Designing a nanobody against a DUF5071 protein

Our target was a DUF5071 domain-containing protein from Butyrivibrio fibrisolvens, possibly one domain of a longer chain. The site was a mostly helical surface with adjoining loops, mixing hydrophobic side chains with polar groups. Every structure and every effect on binding here was computed, and none was measured.

The target sequence: MSTKTNQNSNKNSAAGLLALVPKNKFDDRNLDKINVLSDSEMQVIMKDLLEWTKDINWPIALPIINILSKRENIVIPYLKEVFKSQDWEWETWILKYLVSGFTNESINKIKKELKEIVYMDIVDDDFVELQALIRELYIK

The starting nanobody: QVQLVESGGGLVRTGGSLRLSCAASGSGSSFLAMKWYRQAPGLQREWIATIIHPELVTYASSVEGRFTGSRENEETVYLYLNNLEPEDTAVYYCEVRVLRGFASYWGQGTQVTVSS

Folding the sequences together gives this model.
Amino acid sequence: MSTKTNQNSNKNSAAGLLALVPKNKFDDRNLDKINVLSDSEMQVIMKDLLEWTKDINWPIALPIINILSKRENIVIPYLKEVFKSQDWEWETWILKYLVSGFTNESINKIKKELKEIVYMDIVDDDFVELQALIRELYIK
Amino acid sequence: QVQLVESGGGLVRTGGSLRLSCAASGSGSSFLAMKWYRQAPGLQREWIATIIHPELVTYASSVEGRFTGSRENEETVYLYLNNLEPEDTAVYYCEVRVLRGFASYWGQGTQVTVSS
């Protein structure tokens, strides 16, 4: 196993995995290869993949979200950092287009980070929009 | 109060096709993810597809290539069942997640029966 994997691991090394990351907002050449990575391989490039979801209007954003939606267990730790980023548009896109499809168990793992956003004093048009969305999560 | 109504089930022969519909209503809050599940007698409920956006549709491997999910609008999704086999016989359920509380709601289901 490992010797045959070692020949393939030149493509699956850290440098090889980083080479799969889109080079621009139109670069979909490696999506099929990314989609079949193991969980441990995908985690090597998870932060880089998430960077491509910052603008939902980028052609690559929805395809990346689609790939990540099948891996909710390994994405959660990285989403905690997204919800601390203060990139309010990015947080909004992730909440609506990725997190909304997760199981309740997975969503519960990030509720602390979401709750902290509700109580922040920052006044900003993009923040007010995000805060209103998150506040809806706590209305019964 | 949120309500979900599935429809389009019925009796069909092996190799046949059906279109299932799910319509959500009754909430002042946004409808987010909508999902399809099925449950055959004596078996666990099986996830089939998740439809968040017309371009964000994911499938269970058991139905990929034969079933197609689509979303007409925020309130309505479809599931196109093609090349049906007797093993596809089940009650098909729709689930919606709403923004308020990220609460989930379920329909009553629609029966699909595939005859030899």

Numbering runs sequentially along each chain, without an antibody scheme, and mutated positions always belong to the binder.

In the starting model, the binder's CDR2 lay against target L62, I65, N66, K70 and Y97. Binder K35 and R97 hydrogen-bonded to the target backbone from S100 to F102. In CDR3, the binder's own F102 sat among target L95, V99, S100, I107 and L137. A script chose mutations, and each mutant was compared with the running best.

The first mutant, F to I at position 31, A to N at 33 and V to I at 57, was predicted to bind worse. Binder N33 gained a hydrogen bond to the backbone of target S100, which alanine had only grazed. Position 31 stayed off the interface and 57 at its edge. Meanwhile, binder R97 lost its packing on target S100, and binder F102 lost target V99, perhaps outweighing the new bond.

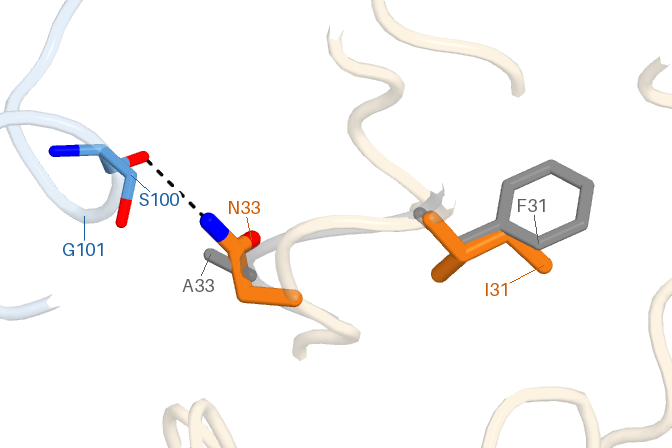
A to N at 33 and F to I at 31 with target S100 and G101, old side chains in gray, new ones in orange and target residues in blue. Here and below, any dashes link polar atoms that lie close in one sampled model; the text follows the consensus of the predictions, so the two can differ.

Next came K to Y at position 35, T to V at 58 and F to I at 102, and predicted affinity decreased sharply. No reliable pose emerged. The lysine had bonded to the backbone of target G101, the threonine had rested on target K70, and the phenylalanine had filled a hydrophobic patch that the smaller isoleucine might cover poorly.

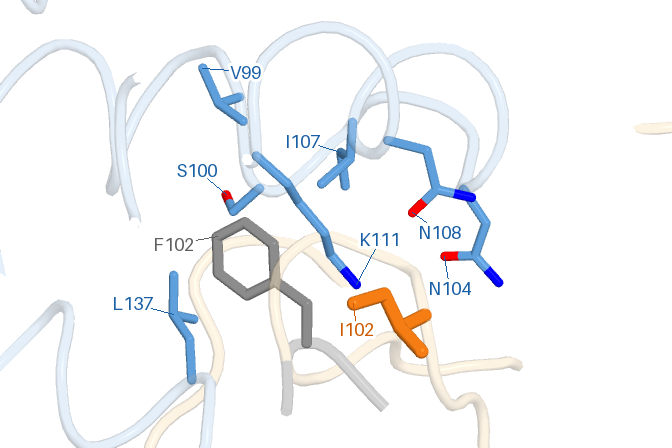
F to I at 102, overlaid on the earlier pose, near target V99, I107 and L137.

S to A at position 29, L to R at 32 and R to L at 97 were together expected to hurt badly. The model could not place this binder with confidence. The serine had made no lasting contact, and L32 had leaned on target S100. Binder R97, though, had hydrogen-bonded to target N104 and the backbone of S100 and F102, which a leucine side chain cannot do.

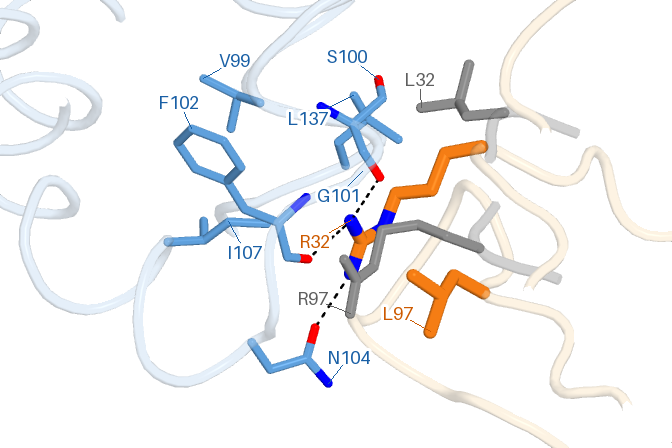
L to R at 32 and R to L at 97 near target S100, F102 and N104.

Within CDR3, R to H at position 97, G to L at 101 and F to H at 102 were predicted to be strongly deleterious. The pose was again uncertain. Histidine is shorter than arginine and more polar than phenylalanine, so it plausibly served neither role. Leucine also added bulk where glycine had just brushed target E136 and L137.

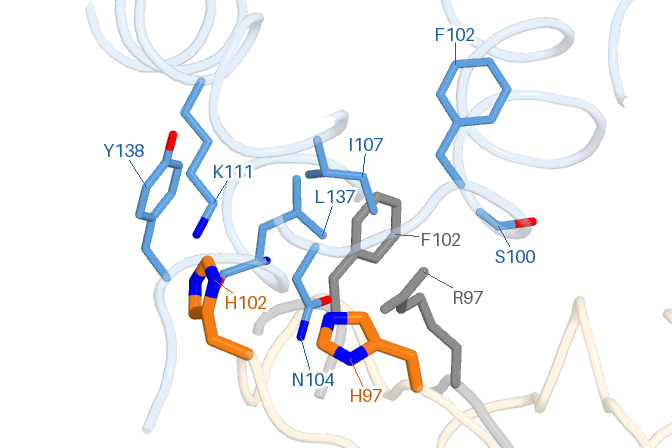
R to H at 97 and F to H at 102, overlaid on the earlier pose, near target N104, I107 and L137.

With K to R at position 35, R to L at 100 and F to R at 102, we had a mutant expected to be a much weaker binder. It found no dependable placement. Leucine could not keep binder R100's salt bridge to target E136, and arginine at 102 brought charge to a greasy patch. The subtler change at 35 could not be judged separately.

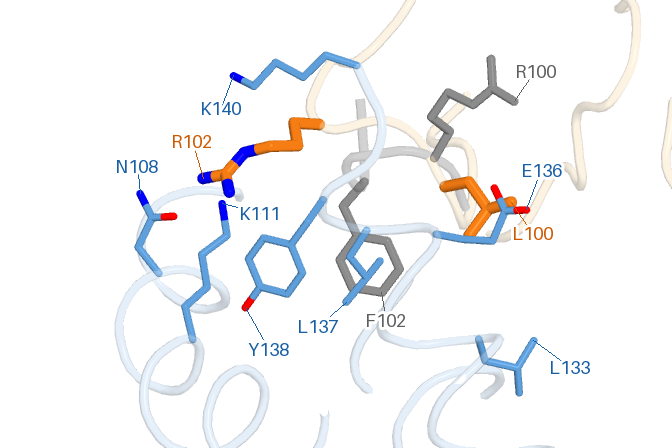
R to L at 100 and F to R at 102, overlaid on the earlier pose, near target E136 and L137.

Then V to I at position 57, L to V at 99 and A to R at 103 increased predicted affinity, and this mutant became the running best. Its contacts offered little explanation. Position 57 still skimmed target N66, and 103 had no stable partner. Position 99 traded packing on target L133 for glancing contacts with V118, I122 and L130. Nearby, binder R100 now paired with target D121, suggesting that CDR3 met this region differently.

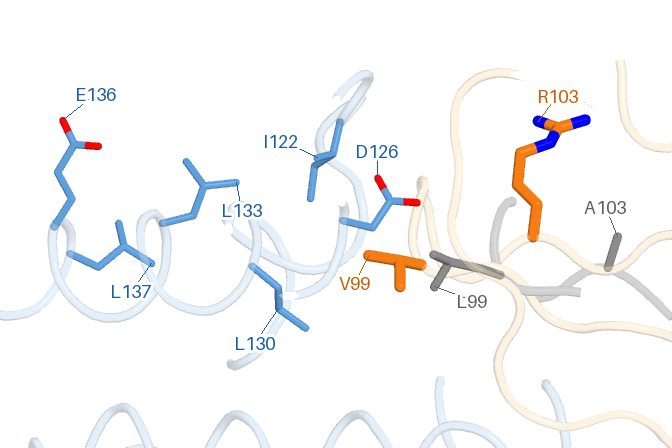
L to V at 99 and A to R at 103 with target I122, L130 and L133.

On that background, L to G at position 32, I to V at 57 and R to P at 100 were predicted to bind far worse. Glycine gave up the packing on target S100, valine lost touch with N66, and proline rested on L130 in place of the salt bridge to D121. The whole binder shifted. New contacts appeared, including a salt bridge from binder E74 to target K96, but binder K35 lost its bond to target G101 and binder T58 left target K70.

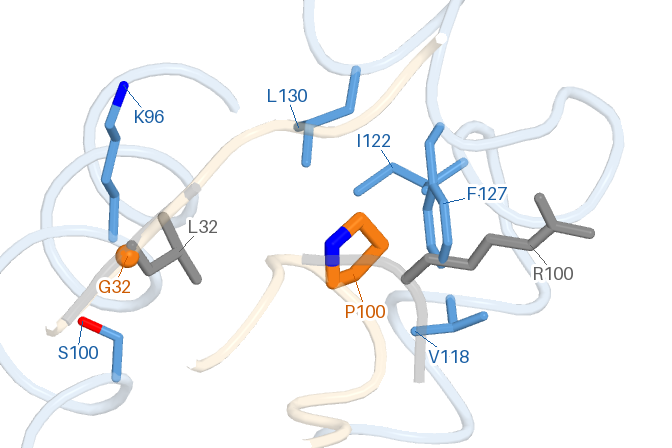
L to G at 32 and R to P at 100, with the earlier binder overlaid on the new pose, near target S100 and L130.

A mutant carrying S to T at position 29, G to L at 101 and F to A at 102 was expected to be a far weaker binder. There was no trustworthy pose to inspect. Binder G101 had made a backbone hydrogen bond with target V118, while the ring at 102 had contacted target L95, V99 and I107, among others. Alanine would leave most of that space empty.

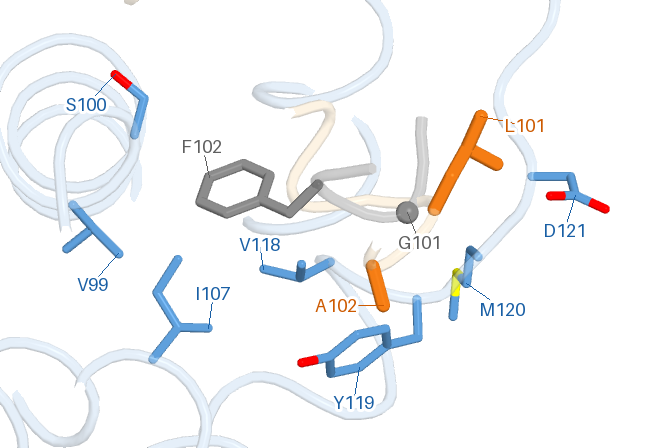
G to L at 101 and F to A at 102, overlaid on the earlier pose, near target V99, I107 and V118.

A to N at position 33, H to I at 53 and S to T at 104 were predicted to be beneficial, and all were carried forward. Where alanine had simply packed on target S100, the asparagine amide bonded to both its backbone and its side chain. Isoleucine kept the contact with target Y97, and position 104 moved clear of the target. Binder T58 gained hydrogen bonds to target N66 and S69, although binder F102 lost some packing. Notice that N33 had also appeared in the first mutant, so its company seemed to matter.

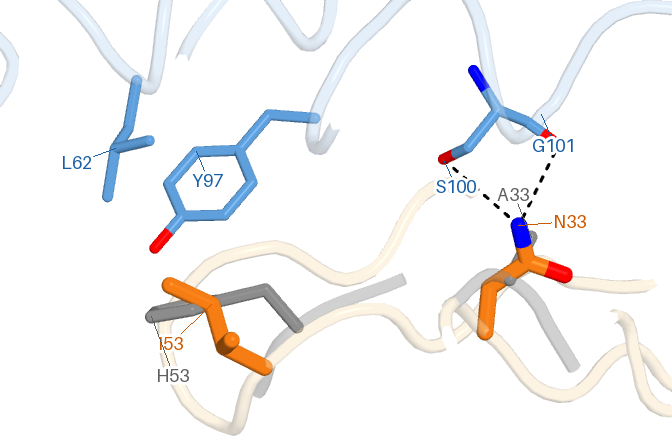
A to N at 33 and H to I at 53 with target Y97 and S100.

From there, N to D at position 33, R to W at 97 and R to K at 100 lowered predicted affinity steeply. The binding mode was unresolved. Aspartate cannot donate a hydrogen bond to a backbone carbonyl as asparagine can, and tryptophan lacks arginine's several donors. Lysine seemed a milder substitute for R100, which by then lay against target I139.

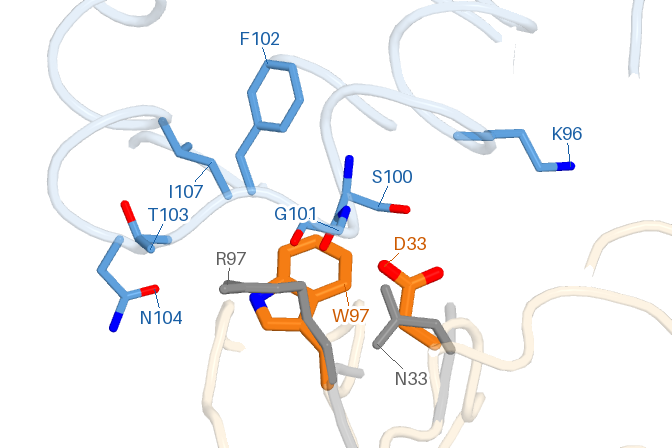
N to D at 33 and R to W at 97, overlaid on the earlier pose, near target S100, F102 and N104.

The combination of L to H at position 32, N to Y at 33 and R to L at 97 was expected to hurt severely. No convincing complex formed in the model. All three original residues had touched target S100, two through hydrogen bonds, so this mutant probably dismantled the polar center of the interface.

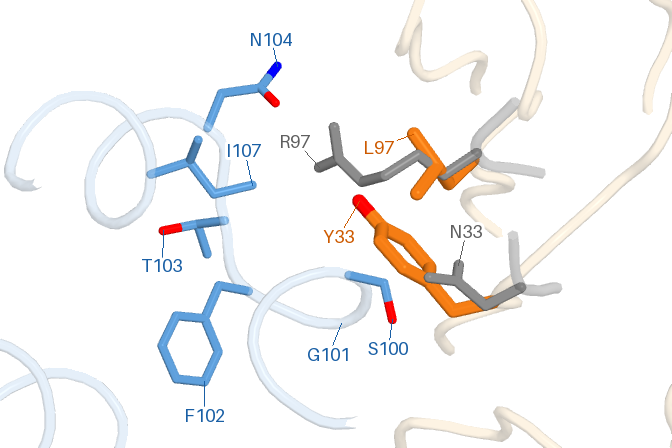
N to Y at 33 and R to L at 97 near target S100, G101 and N104.

For I to L at position 53, L to Q at 56 and R to Y at 97, the prediction was much worse binding. The pose could not be pinned down. Both CDR2 residues had packed on target Y97, and L56 also on I65 and N66, a surface that polar glutamine might suit less well. But losing the arginine could have been enough by itself.

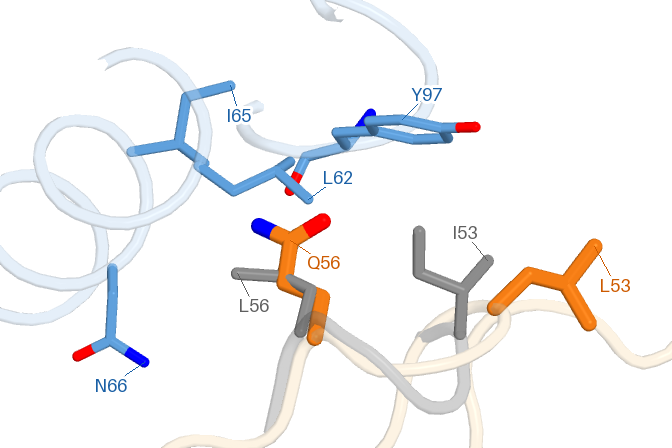
I to L at 53 and L to Q at 56, overlaid on the earlier pose, near target I65, N66 and Y97.

I to H at position 53, E to D at 55 and V to L at 99 were predicted to be highly deleterious. This mutant also lacked a reliable pose. The replaced residues had respectively contacted target Y97, grazed L62 and rested on E136. Those contacts did not explain so large a drop, especially as H53 and L99 were both starting residues.

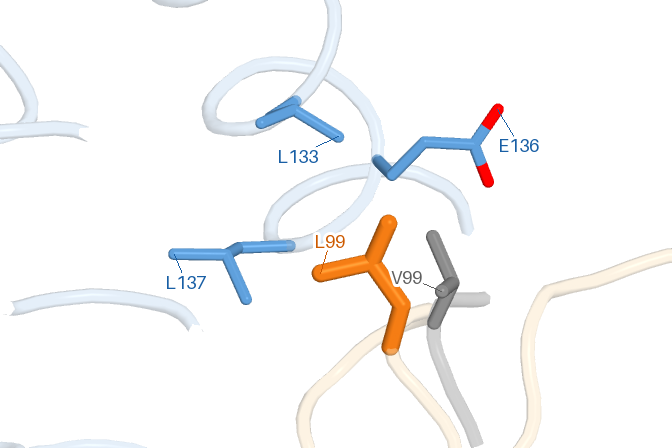
V to L at 99 near target L133, E136 and L137.

F to I at position 31, M to F at 34 and V to L at 99 were expected to help, giving a new running best. Leucine lay on target E136 as valine had, while 31 and 34 stayed out of contact. Binder L32 and R97 actually lost packing on target S100, and binder G101 lost a bond to E136, so the contacts did not account for the gain. An effect on the shape of CDR1 was one possibility.

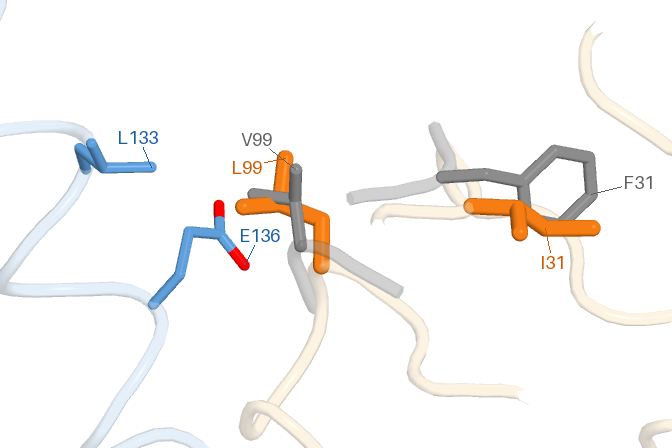
V to L at 99 and F to I at 31 with target L133 and E136.

Predicted affinity decreased with V to G at position 98, L to W at 99 and R to A at 103. Tryptophan left target E136 and spread across L95, K96, L133 and L137. However, alanine lost the hydrogen bond that R103 had by then formed with the backbone of target K140. Position 98 touched no target residue, though glycine may have loosened the loop.

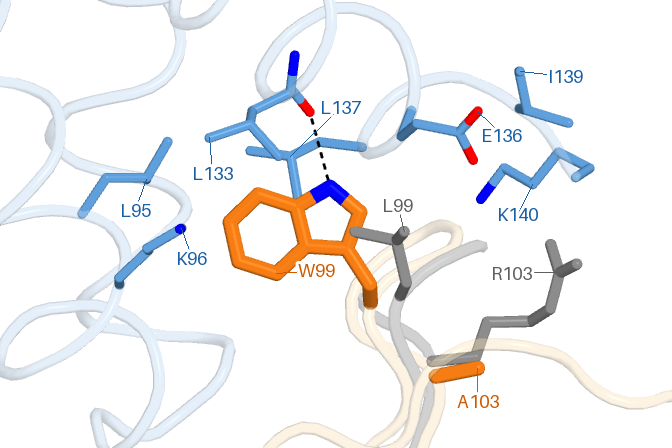
L to W at 99 and R to A at 103 near target K96, L133 and K140.

N to A at position 33, I to H at 53 and L to W at 99 gave a mutant predicted to bind far worse. Alanine replaced the hydrogen bonds to target S100 with simple packing. Histidine touched target L62 as well as Y97, and tryptophan lay on K96 and L133. CDR2 gained further packing on L62, but binder I57 and T58 lost their hydrogen bonds to target N66, and T58 also its bond to S69. The added packing apparently did not compensate.

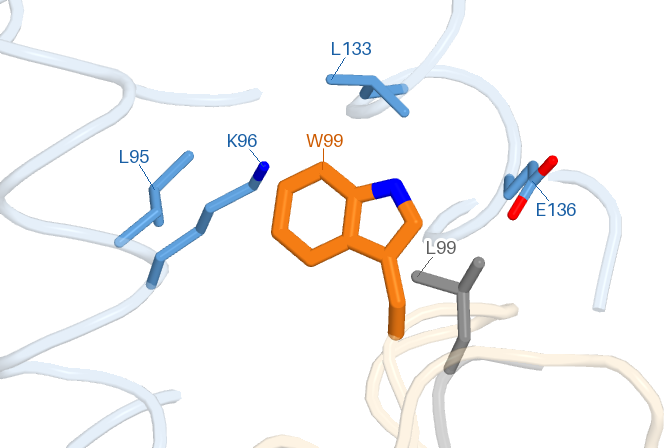
L to W at 99 near target L95, K96, L133 and E136.

The overall best was therefore the mutant that introduced F34, with a confidently modelled interface and far better predicted binding than the start. It carried I31, N33, F34, I53, I57, R103 and T104, with position 99 back at leucine. Three of these had together been predicted to hurt in the first mutant, a reminder that a mutation's effect can depend on its background.

Its sequence: QVQLVESGGGLVRTGGSLRLSCAASGSGSSILNFKWYRQAPGLQREWIATIIIPELITYASSVEGRFTGSRENEETVYLYLNNLEPEDTAVYYCEVRVLRGFRTYWGQGTQVTVSS

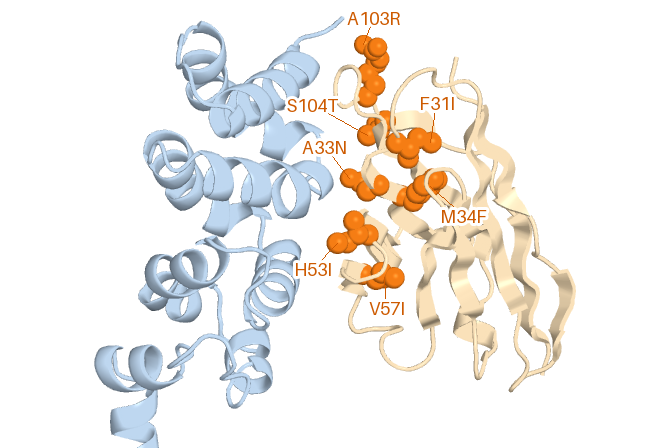
The final complex, with the target in pale blue, the binder in pale orange and side chains that differ from the start as orange spheres.

So what did this target want? With the caution that no mutation was tested alone, the predictions favored hydrogen-bond donors facing target S100 to N104, supplied by binder N33, K35 and R97. They favored phenylalanine at binder 102, against target L95 and L137. Every mutant that replaced binder R97 or F102 lost a reliable pose.

In CDR2, the predictions favored aliphatic residues at 52, 53 and 56 against target Y97, and a hydroxyl at 58 for target N66 and S69. Binder E64 added a salt bridge to target K70. In CDR3, they favored leucine or valine at 99, glycine at 101 and arginines at 100 and 103, along target E136 to K140. They disfavored combinations with tryptophan at 99, a return to histidine at 53, or a smaller, more polar or charged residue at 102, and above all those that gave up the central hydrogen bonds.